Substitutions in a minibinder against GrlR

The surface that this binder covered on GrlR, a negative regulator of type III secretion from Pseudomonas, consisted of a short stretch of strand and several neighbouring loops, with a mixture of acidic, polar and hydrophobic side chains. The binder was an 89-residue minibinder with two main helices. All structures and binding effects described here were inferred by computation, and none was measured.

Target sequence: MASGIFHVEFRASTGDYGDGLVVVKDGAVNGGDPHYLYQGEVPKASGDFESKFTVRKYRDGNVNVVGIDNYTLLAKGRVNYENGTIELRGAVENAPQLTIELRGRKIQPAV

Starting binder sequence: SLTPEEQLDRVIGQTGENVEESRRDAEAARRANEAAGGTPESAEDLRNALRNLRRSKRKHAYALRASIKRTTDEKLRRRYKRILRELLQ

Structure prediction before any mutation:
């Protein structure tokens, strides 16, 4: 169905990389890693999208792949609920040199 | 909302602070490793701290280079070039 818990892996133009988990349900994306929260929206059906995702630090002790605590990512991507994949590319809002590529795979249904 | 130049300056500020914090962490890990006599655990902590320092420097250098290319302020460009040169030593 148009939902799931996804493991996401991403790398930044800075040369750094990371991973986390997101829950996708009813077009809402909520997730994070041990230090950052990710929130945004994706389509409720498989397809291409453009969306903004927020990244916010909730715990000290690590530096994310772009090197700033809070940012908005302007992203274009594709979600496929039939095979459980997400792909996106984006740039930090108002810092187009700071880019991220992300791939995700569904690992569990969402409740 | 911030202009692209203002946002990039904030990134430079924060990545610079991250480098300084990573330097302090690496110094602390080095002292702890010496005090422990170089156990596998303290040596691993030191390696991790040094890796984090290199990663922080890479991100700071990236932001500095981006601003050097973009800015029209020659005083700022010279300042960032000096910071970048010292960082890459």
């Amino acid at each position: 169905m148009a939902s799931g818990i996804f493991h996401v892996e991403f790398r930044a133009s800075t040369g750094d990389y990371g991973d986390g988990l997101v829950v996708v349900k009813d077009g809402a994306v909520n997730g994070g890693d041990p230090h950052y929260l990710y929130q945004g929206e994706v389509p409720k059906a498989s397809g291409d999208f453009e969306s903004k995702f927020t990244v916010r630090k909730y715990r000290d002790g690590n530096v994310n792949v772009v090197g700033i605590d809070n940012y908005t990512l302007l992203a274009k991507g594709r979600v496929n609920y039939e095979n459980g994949t997400i792909e996106l590319r984006g740039a930090v809002e108002n810092a187009p040199q700071l880019t991220i590529e992300l791939r995700g795979r569904k690992i569990q249904p969402a409740v | 909302s911030l202009t692209p130049e203002e946002q990039l300056d904030r990134v430079i500020g924060q990545t610079g602070e991250n480098v300084e914090e990573s330097r302090r962490d690496a110094e602390a890990a080095r002292r702890a490793n010496e005090a422990a006599g170089g156990t596998p655990e303290s040596a691993e902590d030191l390696r991790n701290a040094l890796r984090n320092l290199r990663r922080s420097k890479r991100k700071h250098a990236y932001a500095l280079r981006a601003s050097i290319k973009r800015t029209t302020d020659e005083k700022l460009r010279r300042r960032y070039k000096r910071i970048l040169r010292e960082l890459l030593q």

On the target, the strand comprised G15 to Y17, and the loop segments were S13 and T14, G61 to D69, and most of E93 to L98. Each candidate was made from, and compared with, the best design so far, called the parent.

The first candidate carried R70H, in the binder's second helix. The starting design could not be placed reliably on the target, so R70 had no known partners. The substitution was predicted to boost binding, and this candidate became the parent. It had a defined pose, with H70 resting against target Q97. A long, positively charged side chain may have been a poor match for this edge of the site.

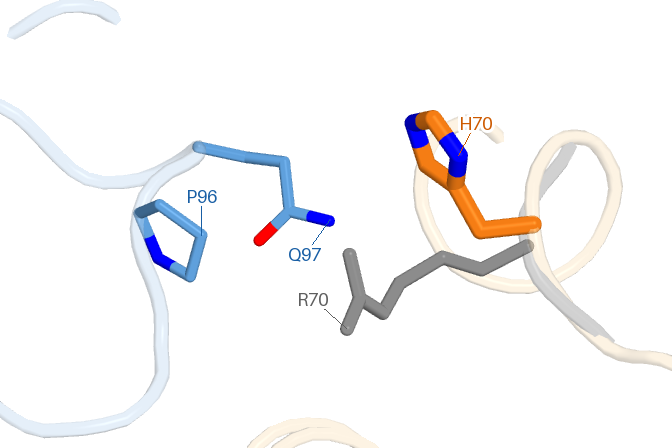
Binder substitution R70H near target P96 and Q97, with the old side chain in gray, the new one in orange and target residues in blue. The close-ups each come from a single predicted structure, whose polar contacts are dashed; some don't hold up in repeat predictions, and the text doesn't count them.

The next candidate combined Q7F, R55T and K59E. In the parent, Q7 of the first helix touched target N94 and hydrogen-bonded to the E93 backbone. R55 and K59, in the second helix, both formed salt bridges with target D16, and K59 also lay against target T14 and V65 and hydrogen-bonded to the N64 backbone. The result was a large predicted loss. No reliable pose remained. Removing two positive charges and adding a negative one near an aspartate was a plausible cause, although the three effects could not be separated.

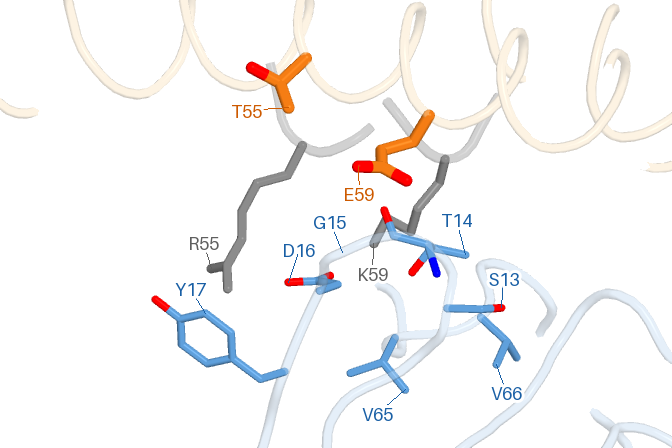
K59E and R55T laid onto the parent's pose, with target S13 to Y17, V65 and V66.

T3R changed a loop residue near the binder's N terminus that only grazed target N94. Predicted binding was essentially unchanged, and the parent was kept. The arginine grazed N94 too, while binder N18 lost a hydrogen bond to the target G67 backbone. Position 3 was probably too peripheral to matter much.

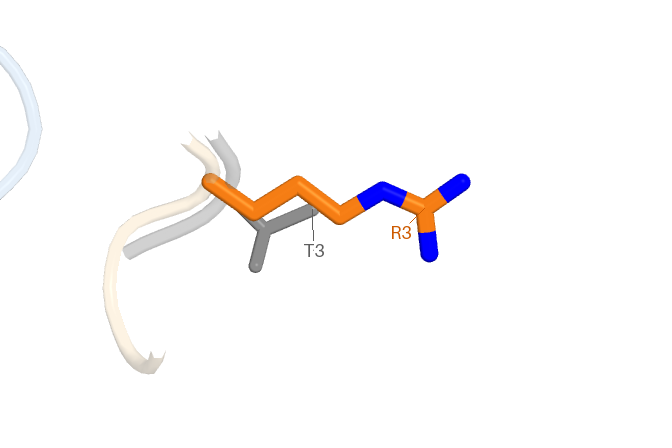
T3R, with no target residue close enough to be drawn.

Q7K, V11W and K59Y were tried together. Q7 and K59 had the contacts described above, and V11, in the first helix, sat against target I68 and L98. The combination was predicted to diminish binding greatly, and the binder could no longer be placed with confidence. Two bulky aromatic rings may have crowded the interface, but no single substitution could be blamed.

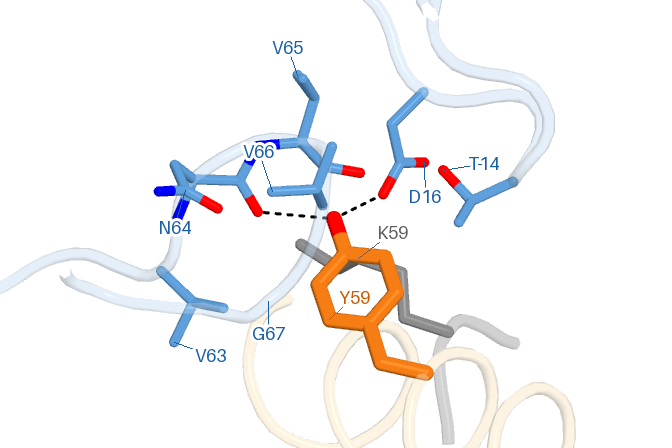
K59Y among target T14, D16 and V63 to G67.

R10F replaced a first-helix arginine that made only glancing contact with target I68. It brought a predicted loss and left the pose uncertain. So slight an original contact did not explain the result.

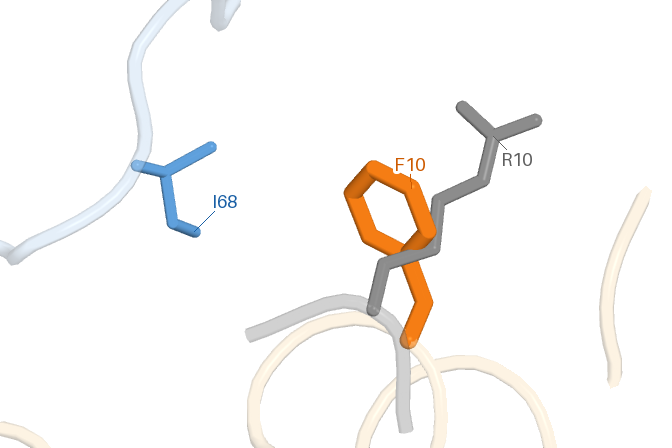
R10F beside target I68.

R55F exchanged an arginine that paired with target D16 for an aromatic residue. This single substitution was predicted to diminish binding sharply, and no dependable pose emerged. Phenylalanine offers neither charge nor side-chain hydrogen bonds to a carboxylate, so the salt bridge from position 55 was probably one of the anchors of the interface.

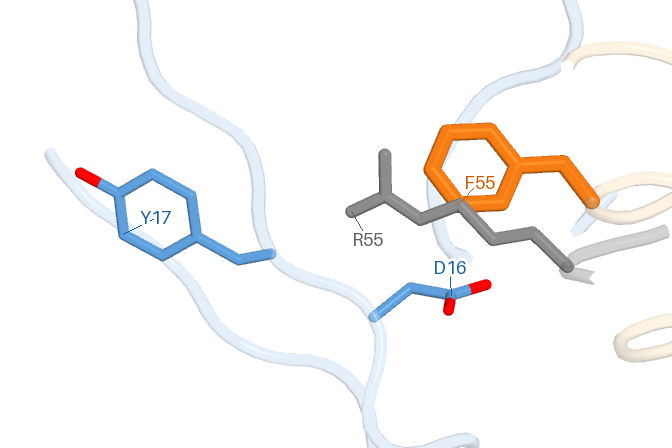
R55F beside target D16 and Y17.

S56A altered a second-helix serine that had no consistent contact with the target. A predicted gain followed, and the candidate became the parent, now carrying S56A and R70H. The alanine made no consistent contact either, so the interface offered no explanation. Alanine favors helix formation more than serine does, and it may have steadied the segment that presented R55.

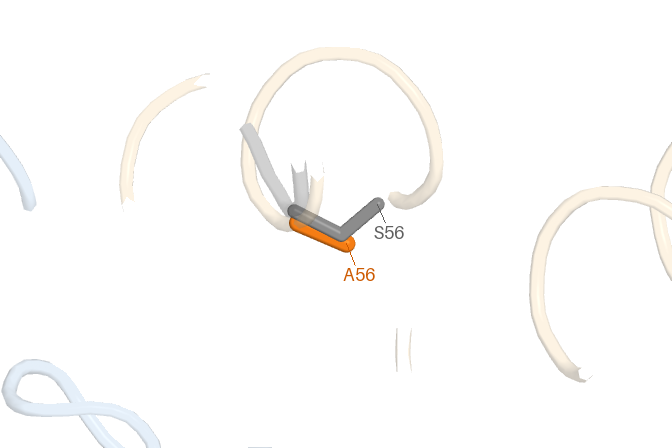
S56A, with no target residue within drawing range.

K59A shortened the lysine that formed a salt bridge with target D16, touched T14 and V65, and hydrogen-bonded to the N64 backbone. It was predicted to diminish binding and was set aside. The pose became uncertain, which suggested that this parent depended on contacts that a methyl group could not replace.

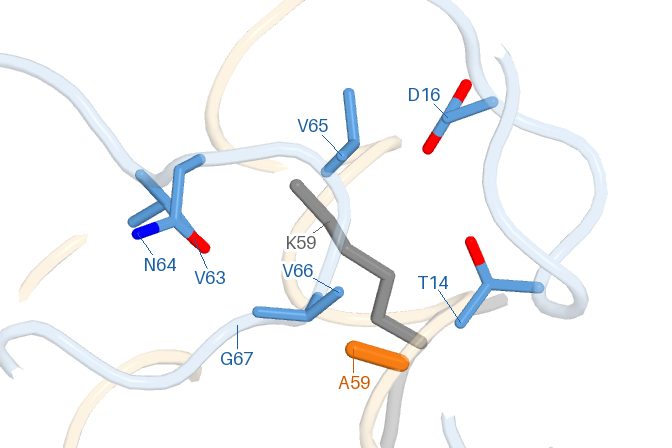
K59A among target T14, D16 and V63 to G67.

The following candidate combined K59A with A63L and H70D, all in the second helix. In the parent, K59 held its contacts around target D16, A63 had no lasting partner, and H70 leaned on target Q97. Together they gave a large predicted gain, and all three passed into the new parent.

A59 now sat against target V66, L63 reached target L98, and D70 hydrogen-bonded to target Q97. The pose also shifted. Binder L8 gained a backbone-to-backbone hydrogen bond with target N94 and a contact with A95, and binder V11 traded target L98 for N94. The hydrogen bonds from the binder's L2 backbone to target N94 and from Q7 to target E93 disappeared. Since K59A alone had been a predicted loss, its effect evidently depended on its companions. Perhaps the new hydrophobic contact and hydrogen bond supported a pose in which alanine fitted, but neither A63L nor H70D was tested alone.

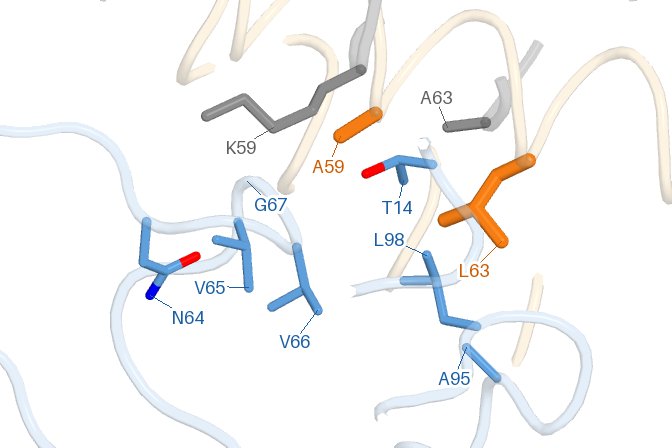
K59A and A63L with target T14, N64 to G67, A95 and L98.

N18V replaced a first-helix asparagine that hydrogen-bonded to target D69 and the G67 backbone. There was no appreciable predicted change, so the parent stayed. The valine lay against target V63 and G67, while the contacts of binder V11 with target I68 and binder A59 with target V66 dropped out. New nonpolar contact may have roughly offset what was given up.

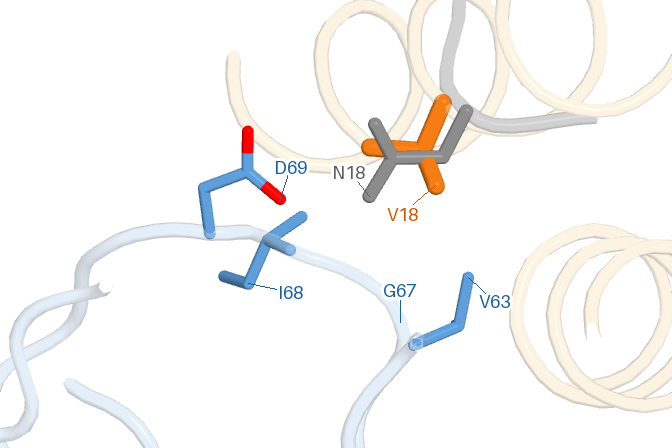
N18V near target V63, G67, I68 and D69.

A66L enlarged a second-helix alanine that rested on target Q97. The predicted loss was large. Leucine still touched Q97, and binder A56 now met target V63, but binder Q7 and L8 lost their hold on target N94 and A95. The extra bulk probably acted as a wedge, disturbing contacts on the other helix.

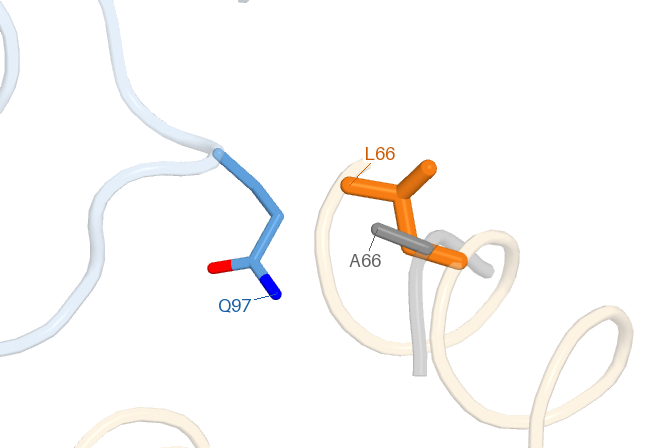
A66L beside target Q97.

A59G removed the methyl group that lay against target V66. This was predicted to diminish binding. Glycine only brushed target T14 and V66, and binder R55 lost its salt bridge with target D16 along with its contacts to N64 and V65. The methyl group seemed to help seat this part of the helix, and glycine's flexibility may have added to the cost.

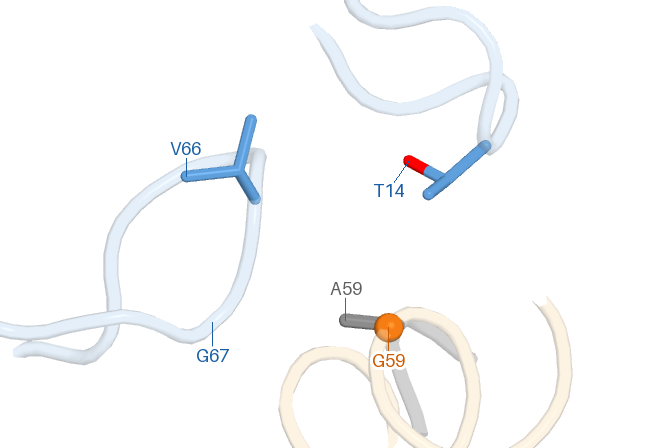
A59G near target T14, V66 and G67.

T15N, A59M and Y62M came as a set. Binder T15 had touched target I68, and A59 target V66. Binder Y62 had spanned target S13, T14, Q97 and L98, with hydrogen bonds to S13 and the Q97 backbone. A large predicted loss resulted, with no trustworthy pose. Methionine could not reproduce the tyrosine's ring or hydroxyl, which was one likely reason, although added bulk at 59 or greater polarity at 15 could also have contributed.

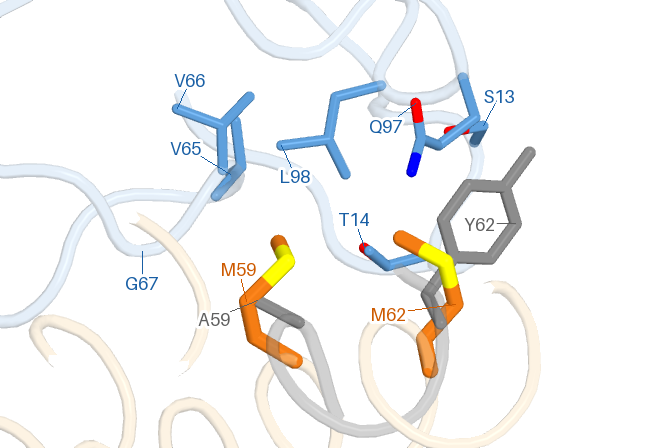
A59M and Y62M with target S13, T14, V65 to G67, Q97 and L98.

A66F put an aromatic ring in place of the alanine facing target Q97. It was predicted to diminish binding severely. As with leucine, the Q97 contact survived and binder A56 reached target V63. Binder L8 lost its hydrogen bond with target N94, and binder T15 and A59 parted from target I68 and V66, respectively. Both replacements at 66 thus pointed to a space too tight for a large side chain.

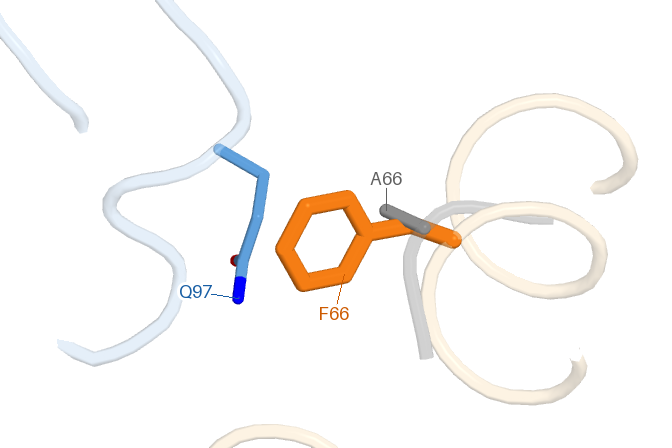
A66F beside target Q97.

R58Y replaced a second-helix arginine that lay against target D16 and formed a salt bridge with it. The outcome was a predicted loss. Tyrosine made only faint contact with target T14 and D16, suggesting that the aspartate was better served by a second positive partner than by a neutral ring.

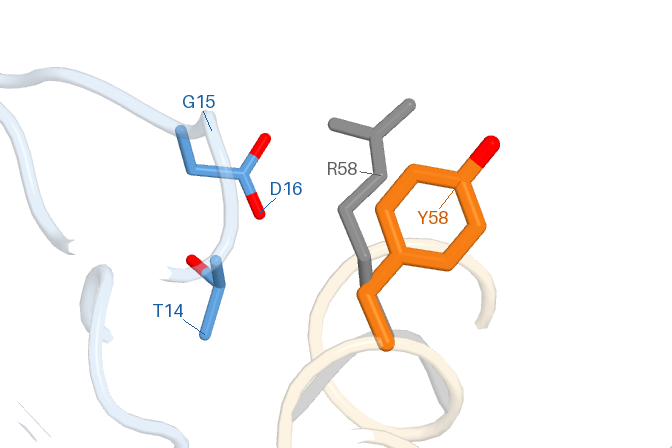
R58Y near target T14, G15 and D16.

D70E added one methylene to the aspartate that hydrogen-bonded to target Q97. Predicted binding stayed about level, and the parent was retained. Glutamate kept the hydrogen bond and also rested against Q97. Either carboxylate could apparently reach the glutamine, and the extra contact added little.

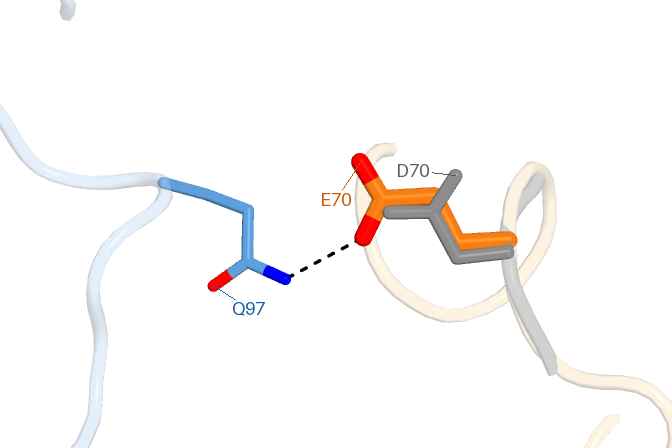
D70E beside target Q97.

The best design overall was the candidate that brought in K59A, A63L and H70D. It differed from the start by S56A, K59A, A63L and R70D, which together amounted to a large predicted gain and gave a confidently modelled interface.

Final binder sequence: SLTPEEQLDRVIGQTGENVEESRRDAEAARRANEAAGGTPESAEDLRNALRNLRRAKRAHAYLLRASIKDTTDEKLRRRYKRILRELLQ

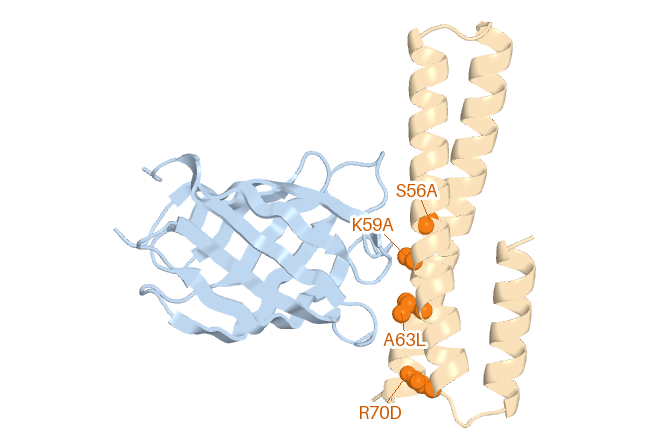
The whole final complex, with the target in pale blue, the binder in pale orange and side chains that differ from the start as orange spheres.

For this target, the predictions favored arginines at binder positions 55 and 58 facing target D16, with R55 also hydrogen-bonding to the backbone of target Y17 and V63. Further along the second helix, the favored design placed alanine at 59 against target V66, tyrosine at 62 between target S13 and Q97, and leucine at 63 against target L98, although the last two were never varied alone. Beside target Q97, the predictions favored alanine at 66 and either acidic residue at 70. Alanine was also preferred to serine at 56. Binder N52, which was not varied, hydrogen-bonded to the backbone of target G61 and V63. On the first helix, Q7, L8, V11 and T15 covered target I68, N94 and A95, while position 18 accepted asparagine or valine.

The predictions argued against aromatic replacements for the binder's arginines at 10, 55 and 58, against bulky residues at 66, and against glycine at 59. They favored alanine over lysine at 59 only in the company of L63 and D70, so those three residues were best kept together.